# A helical minibinder against a Mycoplasmatota glutaredoxin

The binder covered a surface of glutaredoxin, from Mycoplasmatota, formed by one face of a helix and the loops beside it. Aromatic and aliphatic side chains lay exposed there, with charged residues around them. The binder had 88 residues and met this surface with its third, fourth and fifth helices.

Target sequence: MSKLYMLTKPNCPNCSKLKLYLKTALHDQYKDDITIIDKEENYDLFFKMVKQHMVLALPVLIKDDDVLIDVSPQKVKAFLEKYTKKANE

Starting binder: GAKEIKKEMKALLKVLEKSKDKSIQKIYKKLKKVYKKILKDPKLTKDELAKKVYDGFLDNSREDVLKLPKSKQKKLLMKLMKAVKKDD

The two are predicted to dock like this:
Amino acid sequence: MSKLYMLTKPNCPNCSKLKLYLKTALHDQYKDDITIIDKEENYDLFFKMVKQHMVLALPVLIKDDDVLIDVSPQKVKAFLEKYTKKANE
Amino acid sequence: GAKEIKKEMKALLKVLEKSKDKSIQKIYKKLKKVYKKILKDPKLTKDELAKKVYDGFLDNSREDVLKLPKSKQKKLLMKLMKAVKKDD
């Protein structure tokens, strides 16, 4: 039961763009599936994740060893569909 | 401390400068400007310096990083982490 993480920081236009995309275009349907780790809110955990997953850019989505650095809308949607598997049953 | 972080910043810039990779050269040109300014500021604590090093890399390198193979991304992160992670 691993978590899907989003790493962010303040004053990050691309972080804001991703959050807006998730809220608007994806209708917040993944709100409870994503654990947001913000650099300024939890520096120790943020930095641990950066080291563990070799994070070079923000924002980033992380599931286990899979790291999505290119957070274009299509790739974000595909990443979330792959790892959250909304049950229809 | 701060001296060690600055030493590793210079080492990172040297590695980037020597690379024949076109995307790494774009990263180098952006980071050179930012890091030289940071290196000249004698008033930064080690914590402030580490934060500026990482933020400077993240804010200036994202598009070019997306073009790199993952092995090269890992090498850059290892060099960056060496500069940033000083827990003494």

All structures here were modeled, so every effect on binding is a prediction rather than a measurement.

In the starting model, binder helix 3 ran past target F46, V50 and the loop from V55 to L58, and formed salt bridges with target K9, K39 and E40. Helix 4 reached target L56, A57 and I69, while helix 5 lay against target F47, K51, M54 and L56. Each trial altered the running best, which was initially the starting binder.

## Trial 1: Q73N

Binder Q73, in helix 5, rested against target L56. Adding Q73N to the binder was predicted to make binding tighter, and the change was kept.

The shorter N73 had no lasting contact with the target, and the binder settled into a different pose. Binder Y54 gained packing against target K51 and M54 but lost its hydrogen bond to the target V55 backbone. Binder K51 moved onto target F47, giving up both a salt bridge with target E40 and its closeness to the like-charged target K39. The benefit probably came from this repositioning rather than from the asparagine directly.

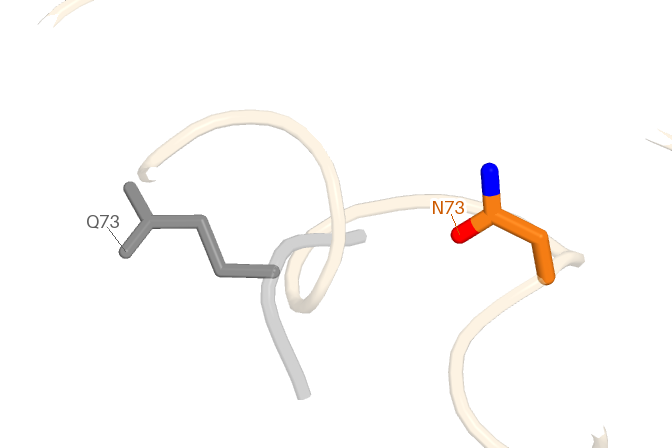
Q73N, with the old binder overlaid on the new pose, the old side chain in gray and the new one in orange; target residues, blue in the close-ups, are too distant to appear here. Dashes in these pictures mark polar contacts in a single prediction; a bond that most other predictions lack is treated as absent in the text.

## Trial 2: K51D

Binder K51, in helix 3, now lay against target Y43 and F47. The predicted verdict on K51D was an improvement, and it joined the running best.

D51 still touched target F47 and formed a salt bridge with the target's own K51. Binder D55 also gained contact with F47, while binder L66 lost target I69 and binder K85 lost target Q52. Replacing a positive charge with a negative one beside a target lysine was the likely source of the gain.

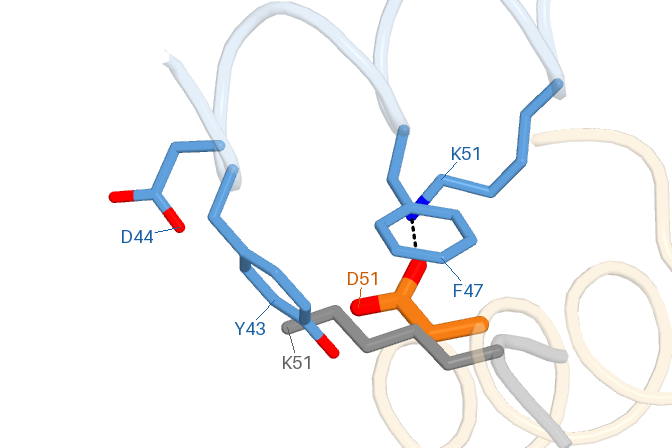
K51D beside target Y43, D44, F47 and K51.

## Trial 3: L49I

Binder L49, in helix 3, had no persistent contact with the target. The L49I variant was expected to bind about as tightly as the running best, which stayed in place.

I49 did not engage the target either. The backbone of binder L58 lost a hydrogen bond to target K9, without evident cost. Exchanging similar hydrophobic residues away from the interface probably mattered little.

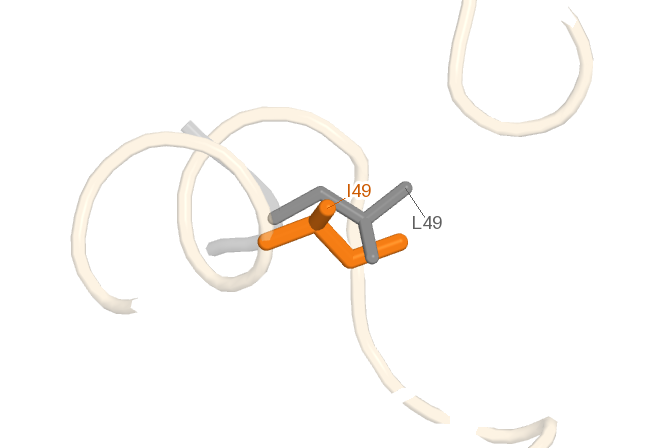
L49I, with no target residue near enough to be shown.

## Trial 4: D55E and M81Y

Binder D55, in helix 3, paired with target K39 and touched F47, while binder M81, in helix 5, leaned on target L56. Following D55E and M81Y, the binder was predicted to hold the target less tightly, and neither was kept.

E55 retained the salt bridge but lost F47, and Y81 lay against target M54 instead of L56. Binder M78 gained target M54, and binder L58 lost target V50. Either larger side chain could have disturbed the fit, and the trial did not separate them.

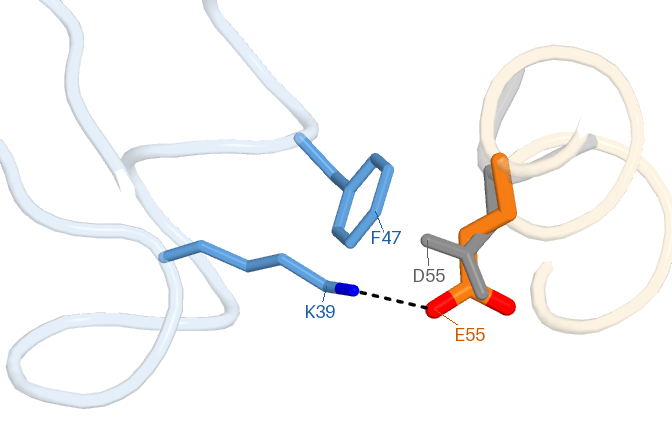
D55E beside target K39 and F47.

## Trial 5: D55N

Binder D55, the partner of target K39 and F47, was next replaced alone by a neutral residue of similar shape. On evaluation, the D55N binder was predicted to bind far more weakly than the running best and was discarded.

The model could not place the binder reliably, so no new contacts could be read. Asparagine cannot form a salt bridge, which suggested that the pairing with K39 helped to anchor helix 3.

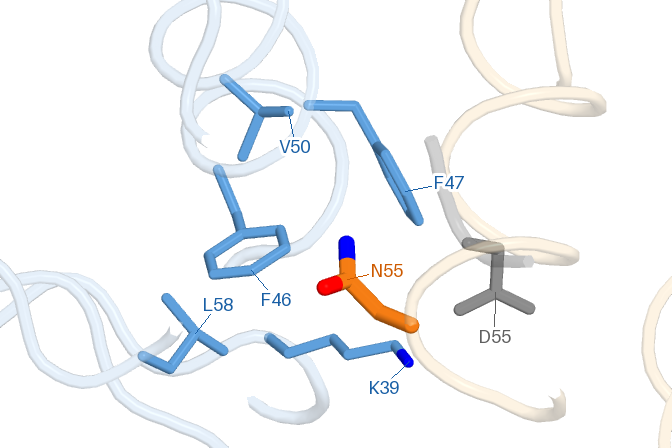
D55N with target K39, F46, F47, V50 and L58.

## Trial 6: Y54V and M81L

Binder Y54, in helix 3, spread across target F47, V50, K51, M54, V55 and L56, and binder M81 touched target L56. Together, Y54V and M81L rendered the binder far less potent in the prediction, and the pair was dropped.

No dependable pose emerged. Valine is too small to cover what the tyrosine ring covered and is less favorable in a helix. That made Y54V the likelier cause, although it was not tested alone.

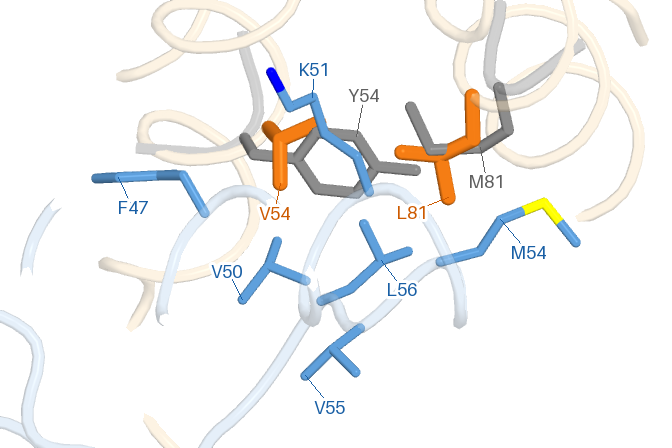
Y54V and M81L overlaid on the earlier pose, with target F47, V50, K51, M54, V55 and L56.

## Trial 7: E17K, Y54H and K86A

Binder E17, in helix 1, and binder K86, in a loop, had no regular target contacts, whereas binder Y54 lay in the middle of the interface. Adding E17K, Y54H and K86A was expected to make binding much weaker, and none was retained.

The binder's position was again uncertain. Histidine's smaller, more polar ring may have suited the largely hydrophobic patch poorly, though the other changes could have contributed.

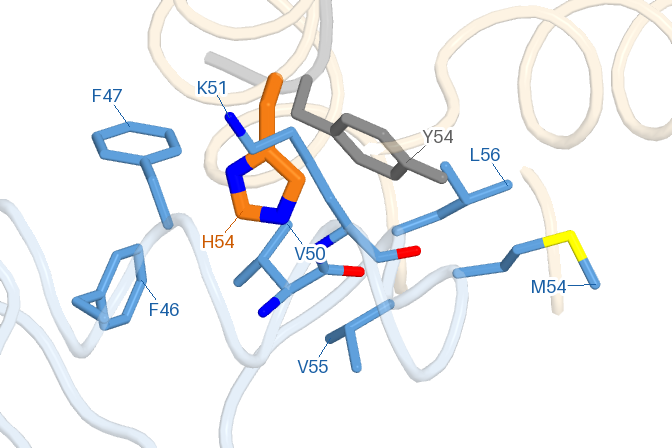
Y54H overlaid on the earlier pose, with target F46, F47, V50, K51, M54, V55 and L56.

## Trial 8: D47G

Binder D47, in helix 3, only grazed target K51. In the prediction, D47G amounted to a large setback, and the running best stood.

The variant had no trustworthy pose, and the loss of so light a contact did not explain that. Glycine may have loosened this part of the helix.

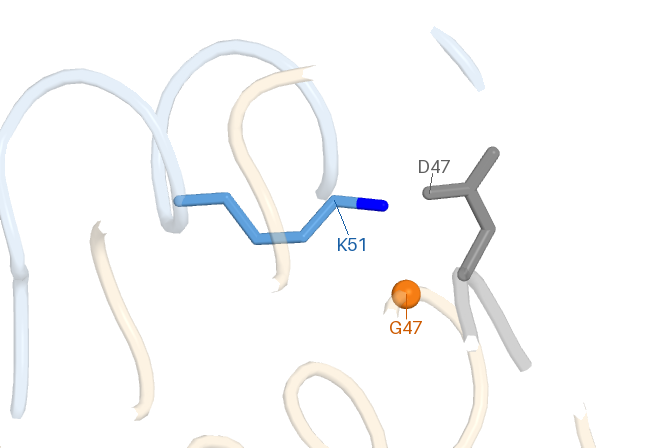
D47G overlaid on the earlier pose, near target K51.

## Trial 9: M81H

Binder M81 lent a flexible, nonpolar side chain to target L56. The M81H variant was expected to bind much more weakly than the running best and was set aside.

The model found no convincing placement. Since this change came alone, it suggested that a rigid, polar ring was a poor neighbor for the hydrophobic target loop.

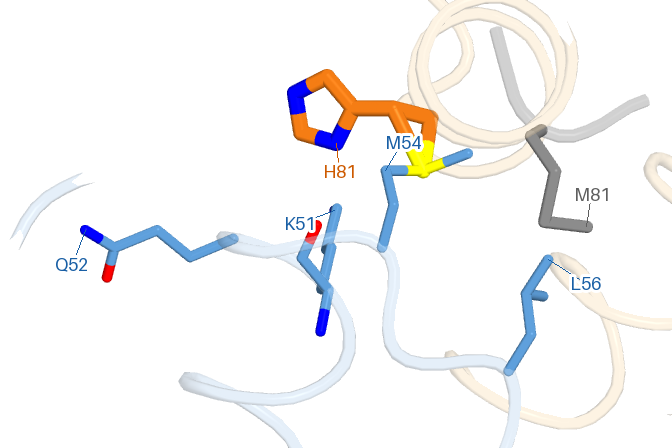
M81H with target K51, Q52, M54 and L56.

## Trial 10: L58A and R62E

Binder L58, in helix 3, nestled against target F46, V50, V55, L56, A57 and L58, and its backbone hydrogen-bonded to target K9. Binder R62, in helix 4, touched target A57 and I69 and hydrogen-bonded to the I69 backbone. Following L58A and R62E, predicted binding was far weaker, and both were rejected.

No reliable complex was obtained. Alanine would leave hydrophobic surface uncovered, and glutamate cannot donate hydrogen bonds to backbone carbonyls as arginine does. Either loss might have been enough.

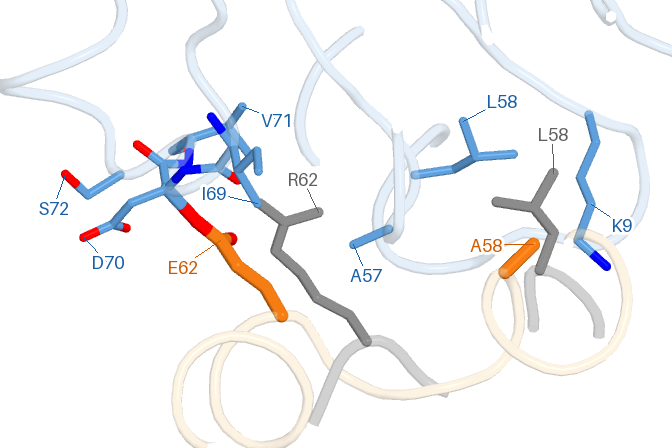
L58A and R62E with target K9, A57, L58, I69, D70, V71 and S72.

## Trial 11: A50G and G56A

Both positions lay in binder helix 3, where A50 brushed target K51 and G56 had no sustained target contact. With A50G and G56A, the binder was computed to bind more strongly, and it became the running best.

G50 still only brushed K51, and A56 stayed clear of the target. Elsewhere, the binder D47 backbone gained a hydrogen bond to target K51, and binder L66 reached target A57 and I69. Binder Y54 and L77 lost target L56, and binder L58 lost target V55. Alanine may have steadied the helix while glycine made room near K51, but neither effect was isolated.

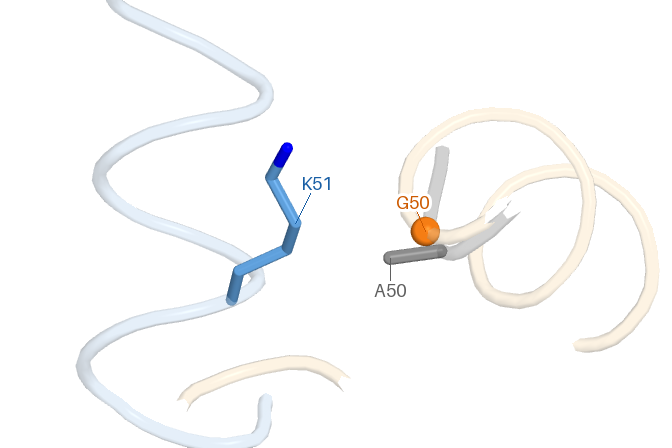
A50G near target K51.

## Trial 12: D47L

Binder D47 now hydrogen-bonded through its backbone to target K51. D47L left the binder less potent in the model and was not adopted.

L47 made only glancing contact with K51, and the hydrogen bond was gone. Because that bond came from the backbone, the effect was presumably indirect, perhaps from a nonpolar side chain sitting poorly at this charged edge.

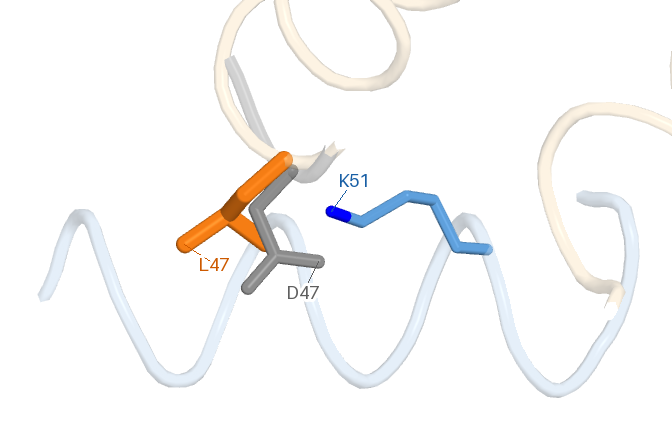
D47L near target K51.

## Trial 13: D47K, V53I and M81L

In helix 3, binder D47 held its backbone bond to target K51, and binder V53 had no consistent target contact. Binder M81 by now touched both target M54 and L56. Adding D47K, V53I and M81L was predicted to tighten binding, and all were carried forward.

K47 kept the backbone bond and added a salt bridge with target D44. I53 stayed off the interface, and L81 preserved the methionine's contacts. Binder Y54 and L77 regained target L56, while binder L58 lost target V50 and binder R62 lost its packing against target I69. The new charge pair was a plausible contributor, but credit could not be assigned to one change. Leucine's acceptance here also pointed toward Y54V as the problem in trial 6.

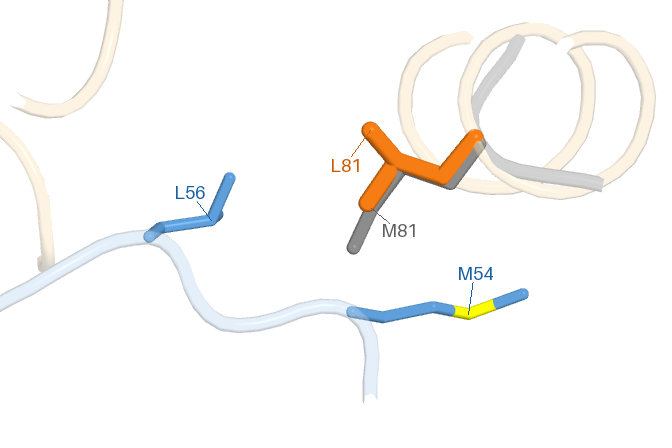
M81L against target M54 and L56.

## Trial 14: D55Y

Binder D55 still formed its salt bridge with target K39 and touched F47. The modeled result of D55Y was a setback, so aspartate stayed.

Y55 kept F47 and hydrogen-bonded to K39. Binder R62 regained packing against target I69, and binder L77 lost target L56. A neutral hydrogen bond was probably a weaker substitute for the salt bridge. Charge was not the whole story, however, since asparagine had fared much worse in an earlier background, for reasons the contacts did not reveal.

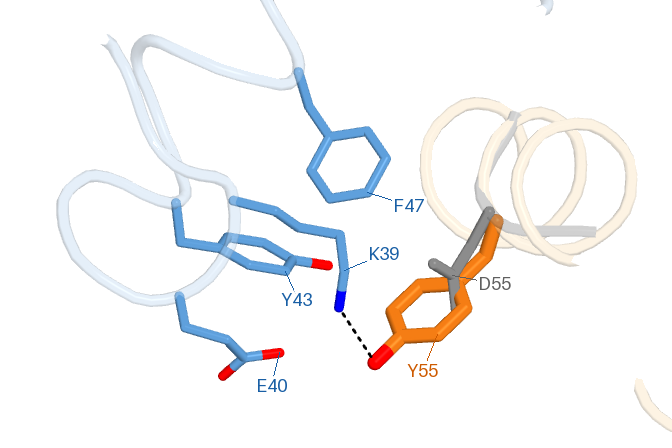
D55Y with target K39, E40, Y43 and F47.

## Trial 15: Y54L and R62A

Binder Y54 spanned target F47, V50, K51 and M54 through L56. Binder R62 touched target A57 and hydrogen-bonded to the backbone of target L58, P59 and I69. The variant with Y54L and R62A was expected to bind more weakly than the running best and was not kept.

L54 held F47, V50 and K51 but no longer reached the loop, and A62 merely skimmed A57 and I69. Binder K47 also lost its backbone bond to target K51. Binder L58 gained target V50 and V55, and binder D59 paired with target K9, but these gains apparently did not offset the lost reach of the two large side chains.

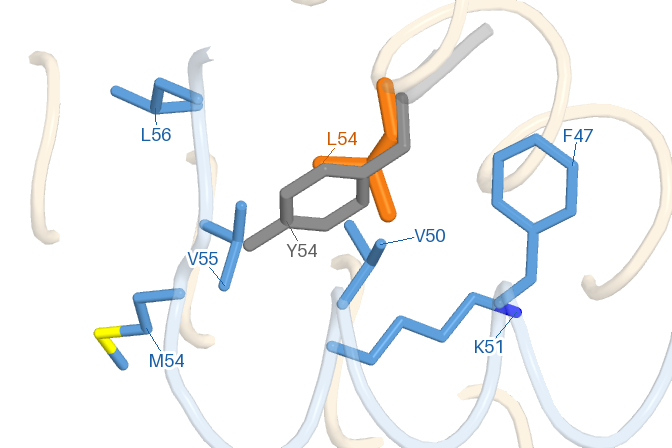
Y54L with target F47, V50, K51, M54, V55 and L56.

## Trial 16: D51L, L58F and L81W

Binder D51 paired with target K51 and touched Y43 and F47. Binder L58 sat against target F46, L56, A57 and L58, with its backbone bonded to target K9, and binder L81 covered target M54 and L56. Following D51L, L58F and L81W, the binder was predicted to bind far less tightly, and the changes were discarded.

The pose could not be established. Removing a salt bridge and crowding two packed positions with aromatic rings were each possible causes.

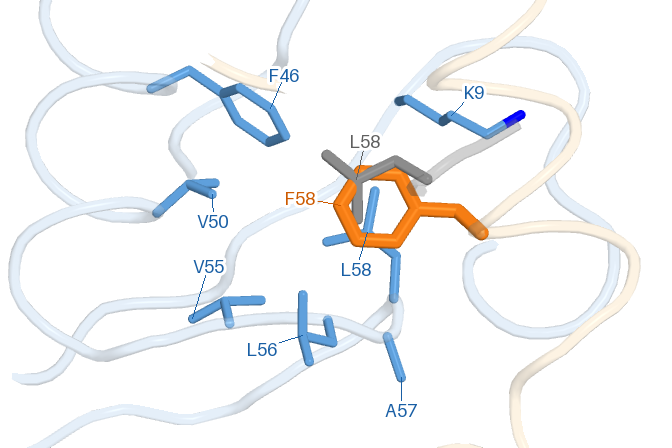
L58F with target K9, F46, V50, V55, L56, A57 and L58.

## The best design

The overall best came from trial 13 and carried D47K, A50G, K51D, V53I, G56A, Q73N and M81L. It was predicted to bind far better than the starting binder, with a confidently modeled interface.

Final binder: GAKEIKKEMKALLKVLEKSKDKSIQKIYKKLKKVYKKILKDPKLTKKELGDKIYDAFLDNSREDVLKLPKSKNKKLLMKLLKAVKKDD

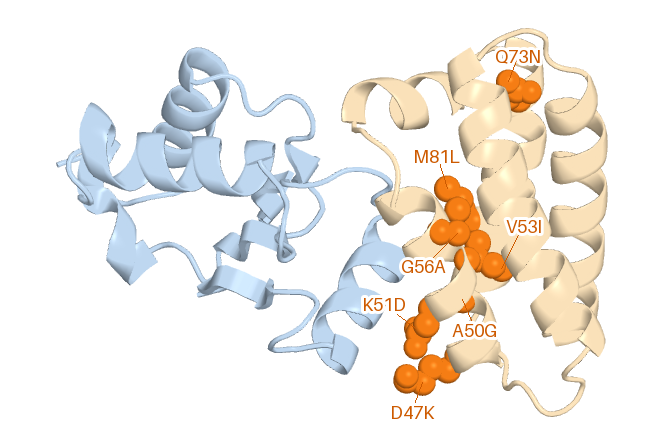
The final complex, with the target in pale blue, the binder in pale orange and the side chains that differ from the start as orange spheres.

## What this target wants from a binder

The predictions favored a hydrophobic core over target F46, F47, V50 and the loop from M54 to L58. Binder Y54 and L58 carried much of it, with a large aromatic at 54 and a medium aliphatic at 58 faring best, although their replacements always came with other changes. Binder F57, V65, L77 and L81 gathered around target L56, and position 81 accommodated methionine or leucine.

Around that core, the predictions favored complementary charges: binder D51 facing target K51, binder D55 facing target K39 and, less certainly, binder K47 facing target D44. Binder R62 supplied a long hydrogen-bond donor for the target backbone. Changes with little direct contact, at binder 73 and the pair 50 and 56, also helped, probably by adjusting how the helices sat.

The models argued against replacing binder D55, placing glycine or leucine at 47, or putting histidine at 81. On the evidence of combined changes, they also disfavored shrinking 54 or 62, resizing 58, and introducing bulky rings at 81.